Edits to a minibinder against a sea urchin lipocalin-family protein

The surface covered by the binder consisted of a short, largely nonpolar helix and a neighboring turn between strands, with a lysine on each. It belongs to a lipocalin/cytosolic fatty-acid binding domain-containing protein from Euechinoidea, and the sequence may represent just one domain of that protein.

Target sequence: MVSVDLSGSWKLVSSENLDKFLKACGVGLVHRTMACKVNPTVDIKQDGGGTFEIATRTPLNKQEMRFKVDEVFKGNIPWEKSDREMKASWEDEKLVIRMMDDVDGSEPVFARYIDGEQLVLAQSKKGVESKRYFQRITQTKERNQ

The starting binder had 77 residues and three helices: MEEYYERVEEMLQELYEKLKEKYDREKAEKKFLKLMDRLIKFIKESGGDEDDEEFWEKVFKFLRKLLEKVAEKLKKQ

A model of the two together, with the target as the first chain:
Amino acid sequence: MVSVDLSGSWKLVSSENLDKFLKACGVGLVHRTMACKVNPTVDIKQDGGGTFEIATRTPLNKQEMRFKVDEVFKGNIPWEKSDREMKASWEDEKLVIRMMDDVDGSEPVFARYIDGEQLVLAQSKKGVESKRYFQRITQTKERNQ
Amino acid sequence: MEEYYERVEEMLQELYEKLKEKYDREKAEKKFLKLMDRLIKFIKESGGDEDDEEFWEKVFKFLRKLLEKVAEKLKKQ
Repeated sequence: MVSVDLSGSWKLVSSENLDKFLKACGVGLVHRTMACKVNPTVDIKQDGGGTFEIATRTPLNKQEMRFKVDEVFKGNIPWEKSDREMKASWEDEKLVIRMMDDVDGSEPVFARYIDGEQLVLAQSKKGVESKRYFQRITQTKERNQ
Repeated sequence: MEEYYERVEEMLQELYEKLKEKYDREKAEKKFLKLMDRLIKFIKESGGDEDDEEFWEKVFKFLRKLLEKVAEKLKKQ
């Protein structure tokens, strides 16, 4: 079967329910305002062996995650200072990242998938969900030969 | 340069707390969000990024001016 390809350079075009989701995560007004008003670009590199590099950039900061699907890795939740042990897996054509220390289902869950031509980042915690929609950055390449 | 981002957040939090000392919560938040819009616009128009020390110098200078203006307004009756 053809696997889902998330690779590319992506620019945020809209967000749903982000402020409410971040409030549910205990994030303060300053952080929430920065997150809601600053539009990131995301670069995803994905190989055929399930290895991912996801880089998120704004003018003020950048974060990177490197991992292999189904292997535990140390990653960072953007609003937390400490790394967490995480694991990515494919669930219904979505790349889902879950916290390894989630014993009661209360920790954040991050899902990335393609919907039409957009990359979607769905984030959920205790029934509160946010979605962020990204459009692929189209760059003019030198002439095809 | 990660410490610069955290310093900006600390300065913005201080600004919000000062606004709450004079205004009720709803009005303080509304004023804070307008100032954030000015800062975000400045950042977007600067053309720099987190790896550029000149960018951060400009951001801190802009923030200090915002804080000074707010402090002056808070002294008025």

The target's helix presented L29, V30, H31, T33, M34 and K37 to the binder's first two helices. The target's turn, P59 and L60 followed by N61 and K62, met all three binder helices and the loop after the second. Each candidate was made from the best design so far, called the working design, and compared with it. All structures and outcomes here are a model's predictions, plausible but never verified by measurement.

Our calculations indicated that G48E strongly disfavored complex formation. In the binder's loop, the glutamate made fuller contact with target P59 than glycine had, but binder E50 lost its backbone hydrogen bond to P59 and its contacts with target L60 and N61. Glycine may have permitted a loop shape that a residue with a side chain could not easily adopt.

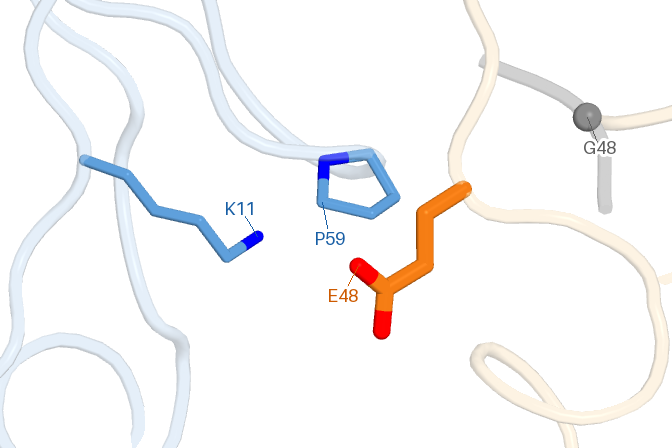
G48E near target K11 and P59, with the old binder laid onto the new pose, the old side chain gray, the new one orange and target residues blue. Each close-up shows one of several predicted models, with close polar atoms joined by dashes; the text counts only contacts that most of the models share.

The F55L variant was predicted to be a much weaker binder than the working design. In the binder's third helix, phenylalanine had rested against target P59 and L60, whereas leucine made no lasting contact. Binder D51 also lost its salt bridge to target K62. The broad ring probably both covered the turn and supported the adjoining binder loop.

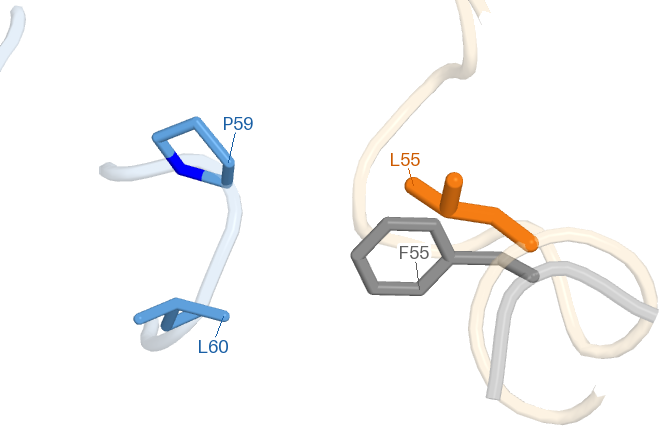
F55L beside target P59 and L60.

Once E6M/F55I was introduced, the modelled interaction weakened greatly, and the binder could not be placed reliably. Binder E6, in the first helix, had only grazed target K81. Losing the ring over target P59 and L60 was the likelier cause, given F55L, though the pair was not separated.

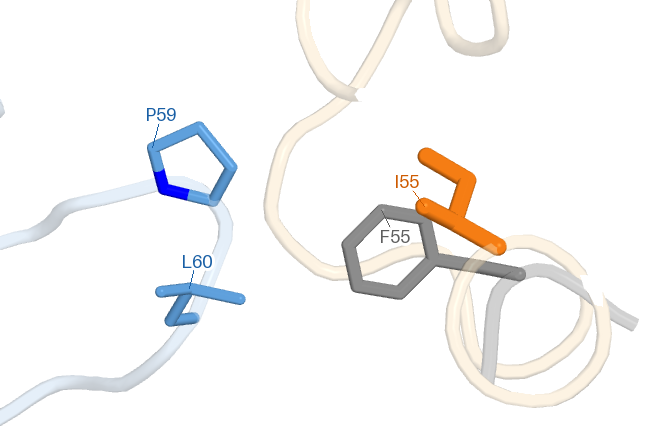
F55I beside target P59 and L60, with the variant laid onto the earlier design's pose.

With Q13R, the binder's predicted hold loosened. Glutamine in the first helix had lain against target V30, which arginine scarcely reached. The longer, positively charged side chain may have preferred solvent to this nonpolar spot.

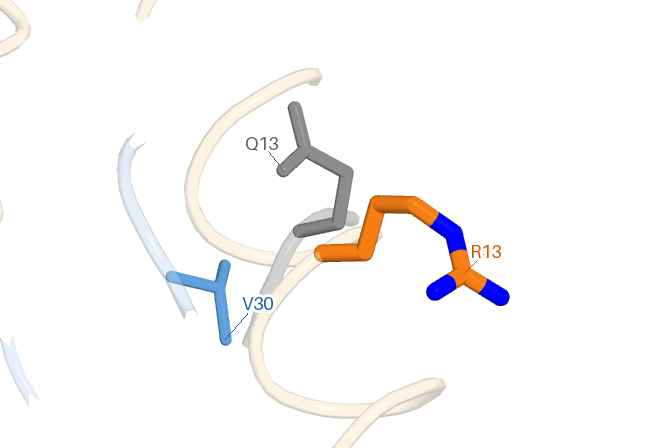
Q13R beside target V30.

The next candidate carried L12H/F32A/D51P. Its computed grip was far looser, with no dependable placement on the target. Binder L12 and F32, from the first and second helices, had both covered target V30, F32 also met L29, and D51 had paired with target K62. Nonpolar cover and a salt bridge were removed together, so no single edit could be blamed.

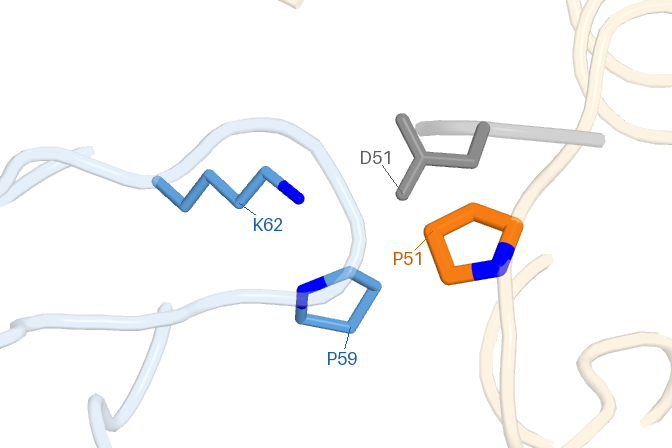
D51P near target P59 and K62, with the variant laid onto the earlier design's pose.

After E6Y/Y16R/F32E, the predicted affinity was far lower, and the bound arrangement was again uncertain. Binder Y16, in the first helix, and F32 had both set aromatic rings against target L29. Charged replacements would be expected to suit that greasy surface poorly, although the individual effects were unresolved.

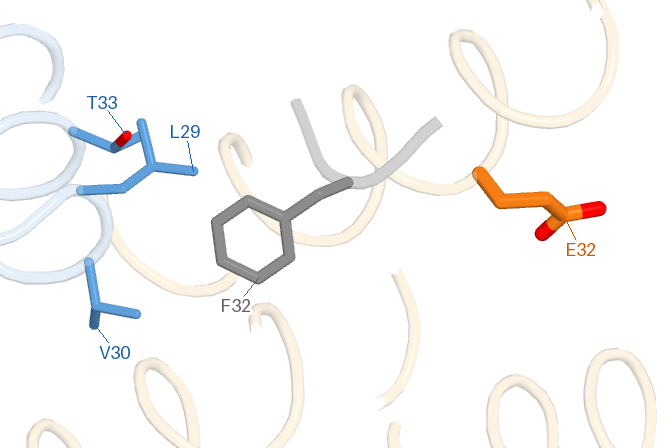
F32E near target L29, V30 and T33, with the variant laid onto the earlier design's pose.

The calculations showed M36A favoring complex formation. Methionine in the binder's second helix had contacted target T33 and M34, while alanine touched K37. Binder L12 now reached M34, and binder F32 reached T33. The smaller residue apparently let its neighbors settle against the target helix. M36A entered the working design.

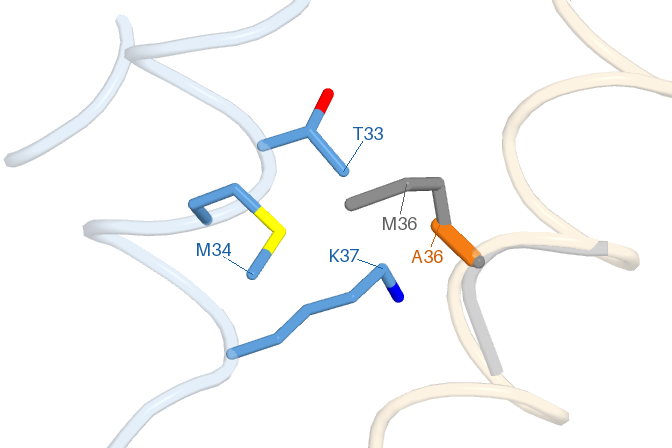
M36A among target T33, M34 and K37.

The Y5I/L33Y variant was modelled as a far weaker binder. At position 5, in the first helix, isoleucine only brushed target L60, which tyrosine had covered. At 33, in the second, the new tyrosine touched target K37 as well as T33. Binder E50 lost its backbone hydrogen bond to target P59, and binder F55 left that proline. Either edit might have displaced the binder from the turn.

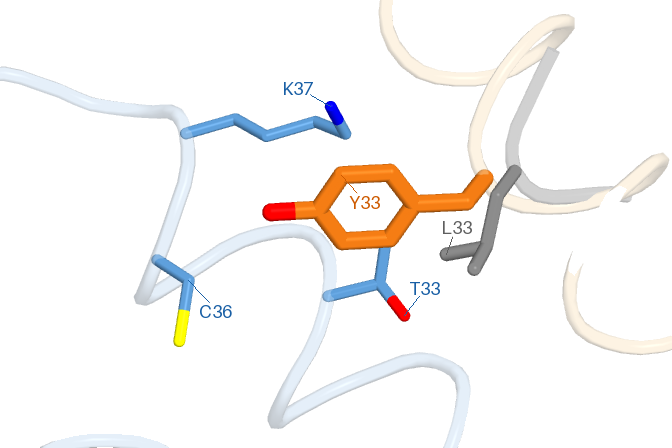
L33Y near target T33, C36 and K37.

Once V8M/Q13E was introduced into the first helix, the predicted interaction strengthened. Valine had made no stable contact, but methionine reached target M34 and L60, bridging helix and turn. Glutamate kept glutamine's contact with target V30, while binder F55 lost touch with target P59. The added nonpolar reach was a plausible explanation, but neither edit was tested alone. Both were carried forward.

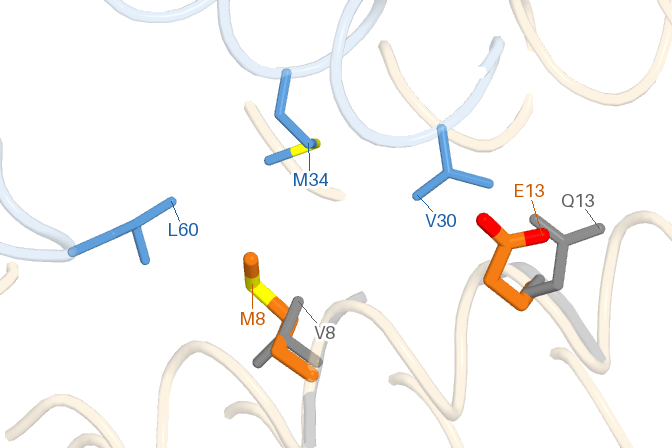
V8M/Q13E with target V30, M34 and L60.

With L33N, the computed hold was essentially unchanged. Asparagine only skimmed target T33 and K37, where leucine had rested on T33. Binder L39 gained contact with target M34, and binder F32 lost target L29. The leucine therefore seemed to contribute little, though it stayed in the working design.

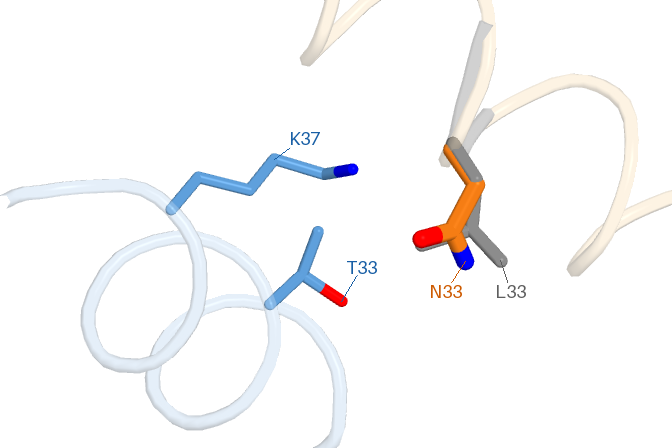
L33N beside target T33 and K37.

The binder was next altered by Y16H/F32E. Its predicted grip was greatly loosened, and no reliable complex emerged. The original rings had between them covered target L29, V30 and T33. A smaller, more polar ring and a carboxylate were probably poor substitutes, but their shares of the loss were unknown.

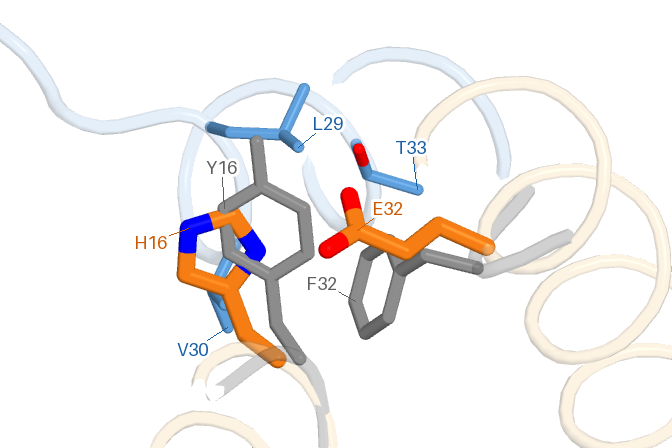
Y16H/F32E near target L29, V30 and T33, with the variant laid onto the earlier design's pose.

After L12Y/A36D, the expected affinity was much lower. The binder shifted, with residue 12 moving from target V30 and M34 to T33 and K37, and binder M8 leaving target L60. The aspartate touched target T33 and formed a salt bridge with K37, but this did not compensate. Extra bulk and charge in this close-fitting region may have forced the move.

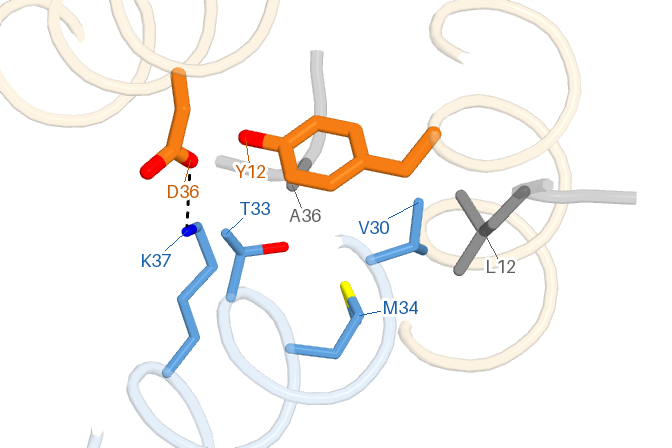
L12Y/A36D with target V30, T33, M34 and K37.

Our calculations indicated that E50M was roughly neutral toward complex formation. Methionine kept the loop's backbone hydrogen bond to target P59 and its contacts with L60, N61 and K62, and added R57. Binder D51 lost its salt bridge to K62. Backbone placement seemed to matter more here than charge. The edit was not kept.

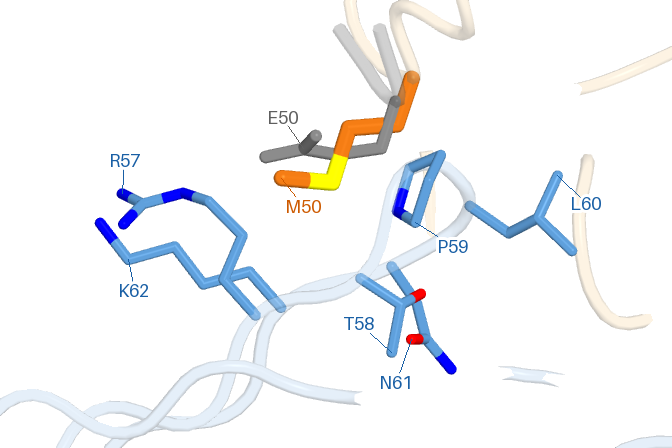
E50M along target R57 through K62.

The F32V/D49Y/E50Q variant was a much weaker binder in the model. Loop residue 49, previously at the fringe of target P59, took over the backbone hydrogen bond and the contacts with target L60, N61 and K62, leaving residue 50 disengaged. Valine at 32 retained only a faint contact with target V30, and binder M8, L12 and A36 also lost contacts. The missing ring, the rearranged loop or both could have been responsible.

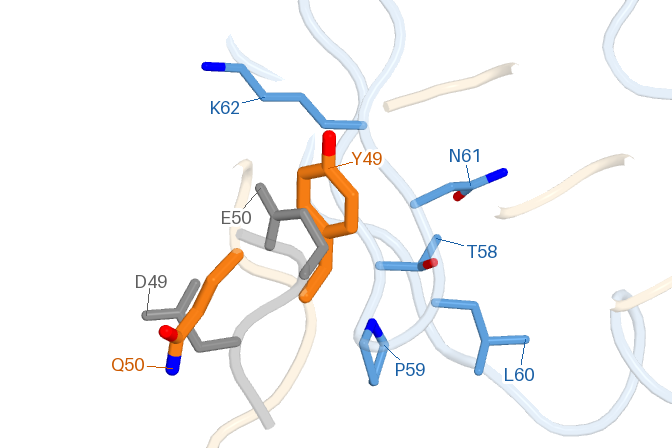
D49Y/E50Q along target T58 through K62.

Once F32Y was introduced, the modelled interaction weakened. Tyrosine met the same target residues as phenylalanine, L29, V30 and T33, but binder A36 lost contact with target K37. The contacts explained little, though the added hydroxyl may have been awkward to accommodate in a mostly nonpolar site.

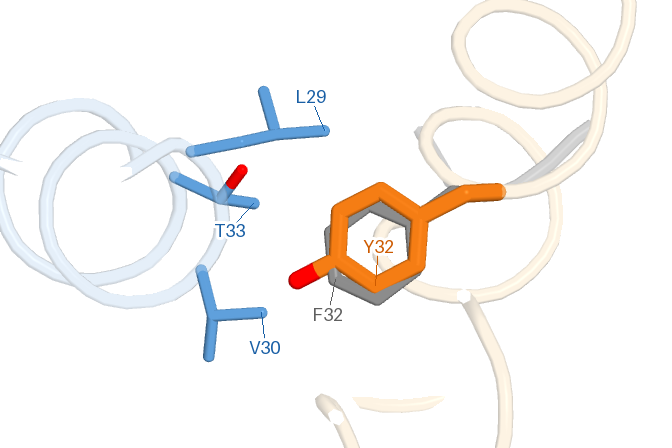
F32Y against target L29, V30 and T33.

With E9Y/G47V/L74V, the predicted hold tightened. In the first helix, glutamate had hydrogen-bonded to target H31, whereas tyrosine spread across V30, H31 and M34. Binder Y5 gained a hydrogen bond to target N61, Y16 reached V30 and L39 reached M34, while M8 lost M34 and F32 lost L29. Neither valine, in the loop or the third helix, made lasting target contact. This pointed to the tyrosine, although indirect effects of the valines could not be excluded. All three edits joined the working design.

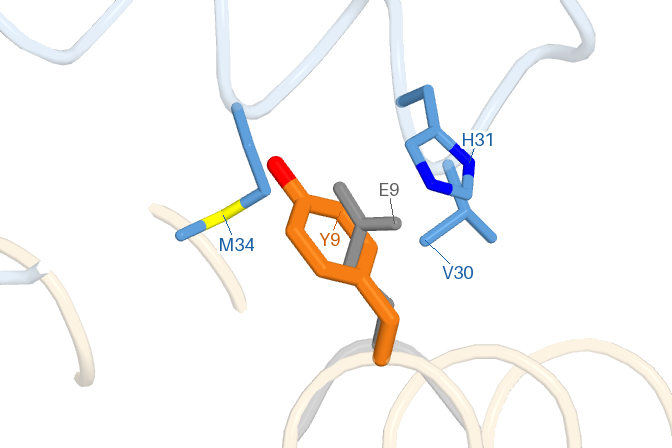
E9Y against target V30, H31 and M34.

The following candidate carried Y9I/F32V. Its computed grip was much looser. Isoleucine touched the same target residues as tyrosine, but valine lost T33 and only grazed L29 and V30. The newly gained contacts of binder Y5, Y16 and L39 disappeared. Shrinking residue 32 fitted the earlier losses, though Y9I may also have contributed.

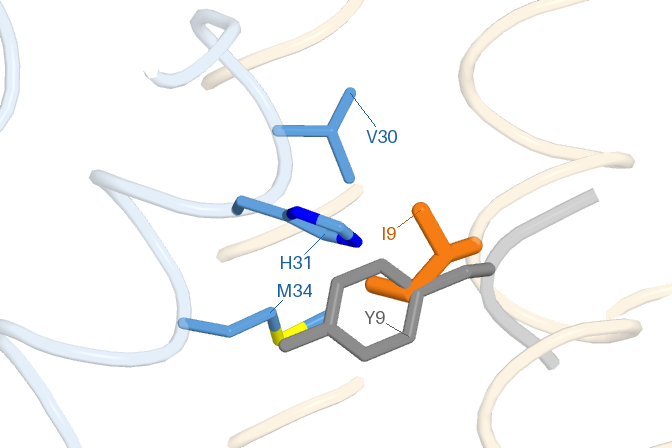
Y9I against target V30, H31 and M34.

After Y5L, the predicted affinity was about the same. Leucine still touched target N61, but gave up the hydrogen bond to it and the contact with L60. Both seemed dispensable in this design, perhaps because other binder residues surrounded L60. The working design kept tyrosine.

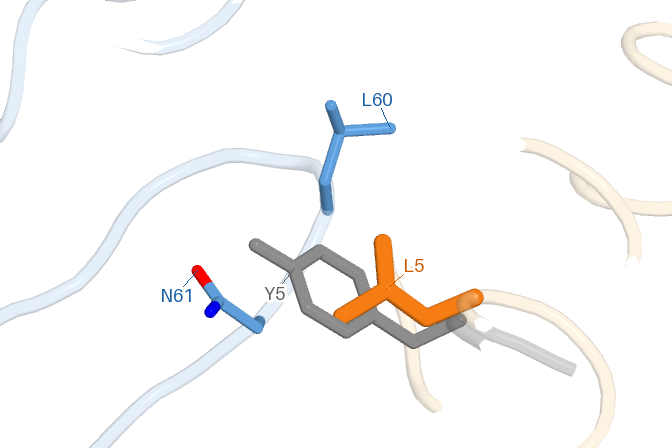
Y5L beside target L60 and N61.

The calculations found I43V to be about neutral toward complex formation. In the second helix, valine preserved isoleucine's contacts with target P59 and L60, although binder I40 lost target K37. A slightly smaller branched side chain apparently sufficed. The edit was not adopted.

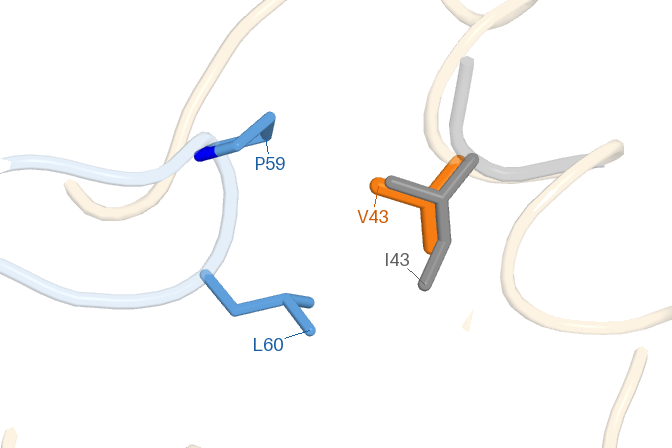
I43V beside target P59 and L60.

The best design overall combined V8M/E9Y/Q13E/M36A/G47V/L74V. It was predicted to bind far better than the starting design, and its interface was modelled with confidence.

Final sequence: MEEYYERMYEMLEELYEKLKEKYDREKAEKKFLKLADRLIKFIKESVGDEDDEEFWEKVFKFLRKLLEKVAEKVKKQ

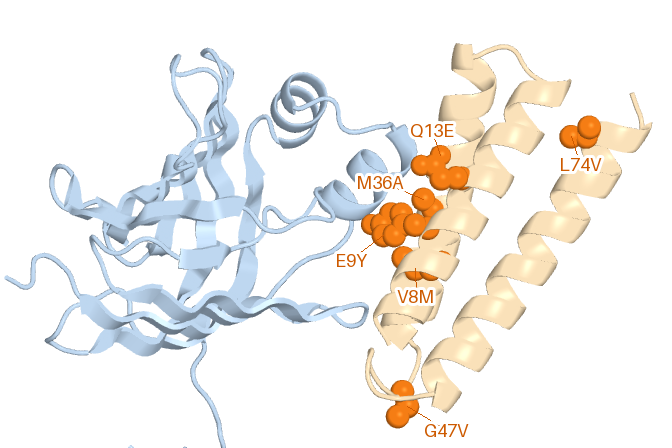
The whole final complex, with the target pale blue, the binder pale orange and side chains that differ from the start shown as orange spheres.

The predictions favored broad nonpolar cover of both the target's helix and its turn. On the helix, around target L29, V30, T33 and M34, they favored phenylalanine at binder position 32. Every candidate that replaced it fared worse, including the one with tyrosine as its only edit. Alanine was preferred to methionine at 36. L12 and Y16 are worth retaining, and M8, Y9 and E13 accompanied gains, although none of these was tested in isolation.

At target P59 and L60, the predictions favored phenylalanine at binder 55, a branched nonpolar residue at 43, and a loop with glycine at 48 that let the backbone of residue 50 hydrogen-bond to P59. The best design also paired binder D37 with target K37, and E50 and D51 with K62, but a new salt bridge did not rescue a shifted binder. Positions 5, 33, 43 and 50 each tolerated a substitution. The predictions argued against smaller or charged residues at 32, aliphatic replacements at 55, arginine at 13, glutamate at 48, and combined bulk and charge at 12 and 36.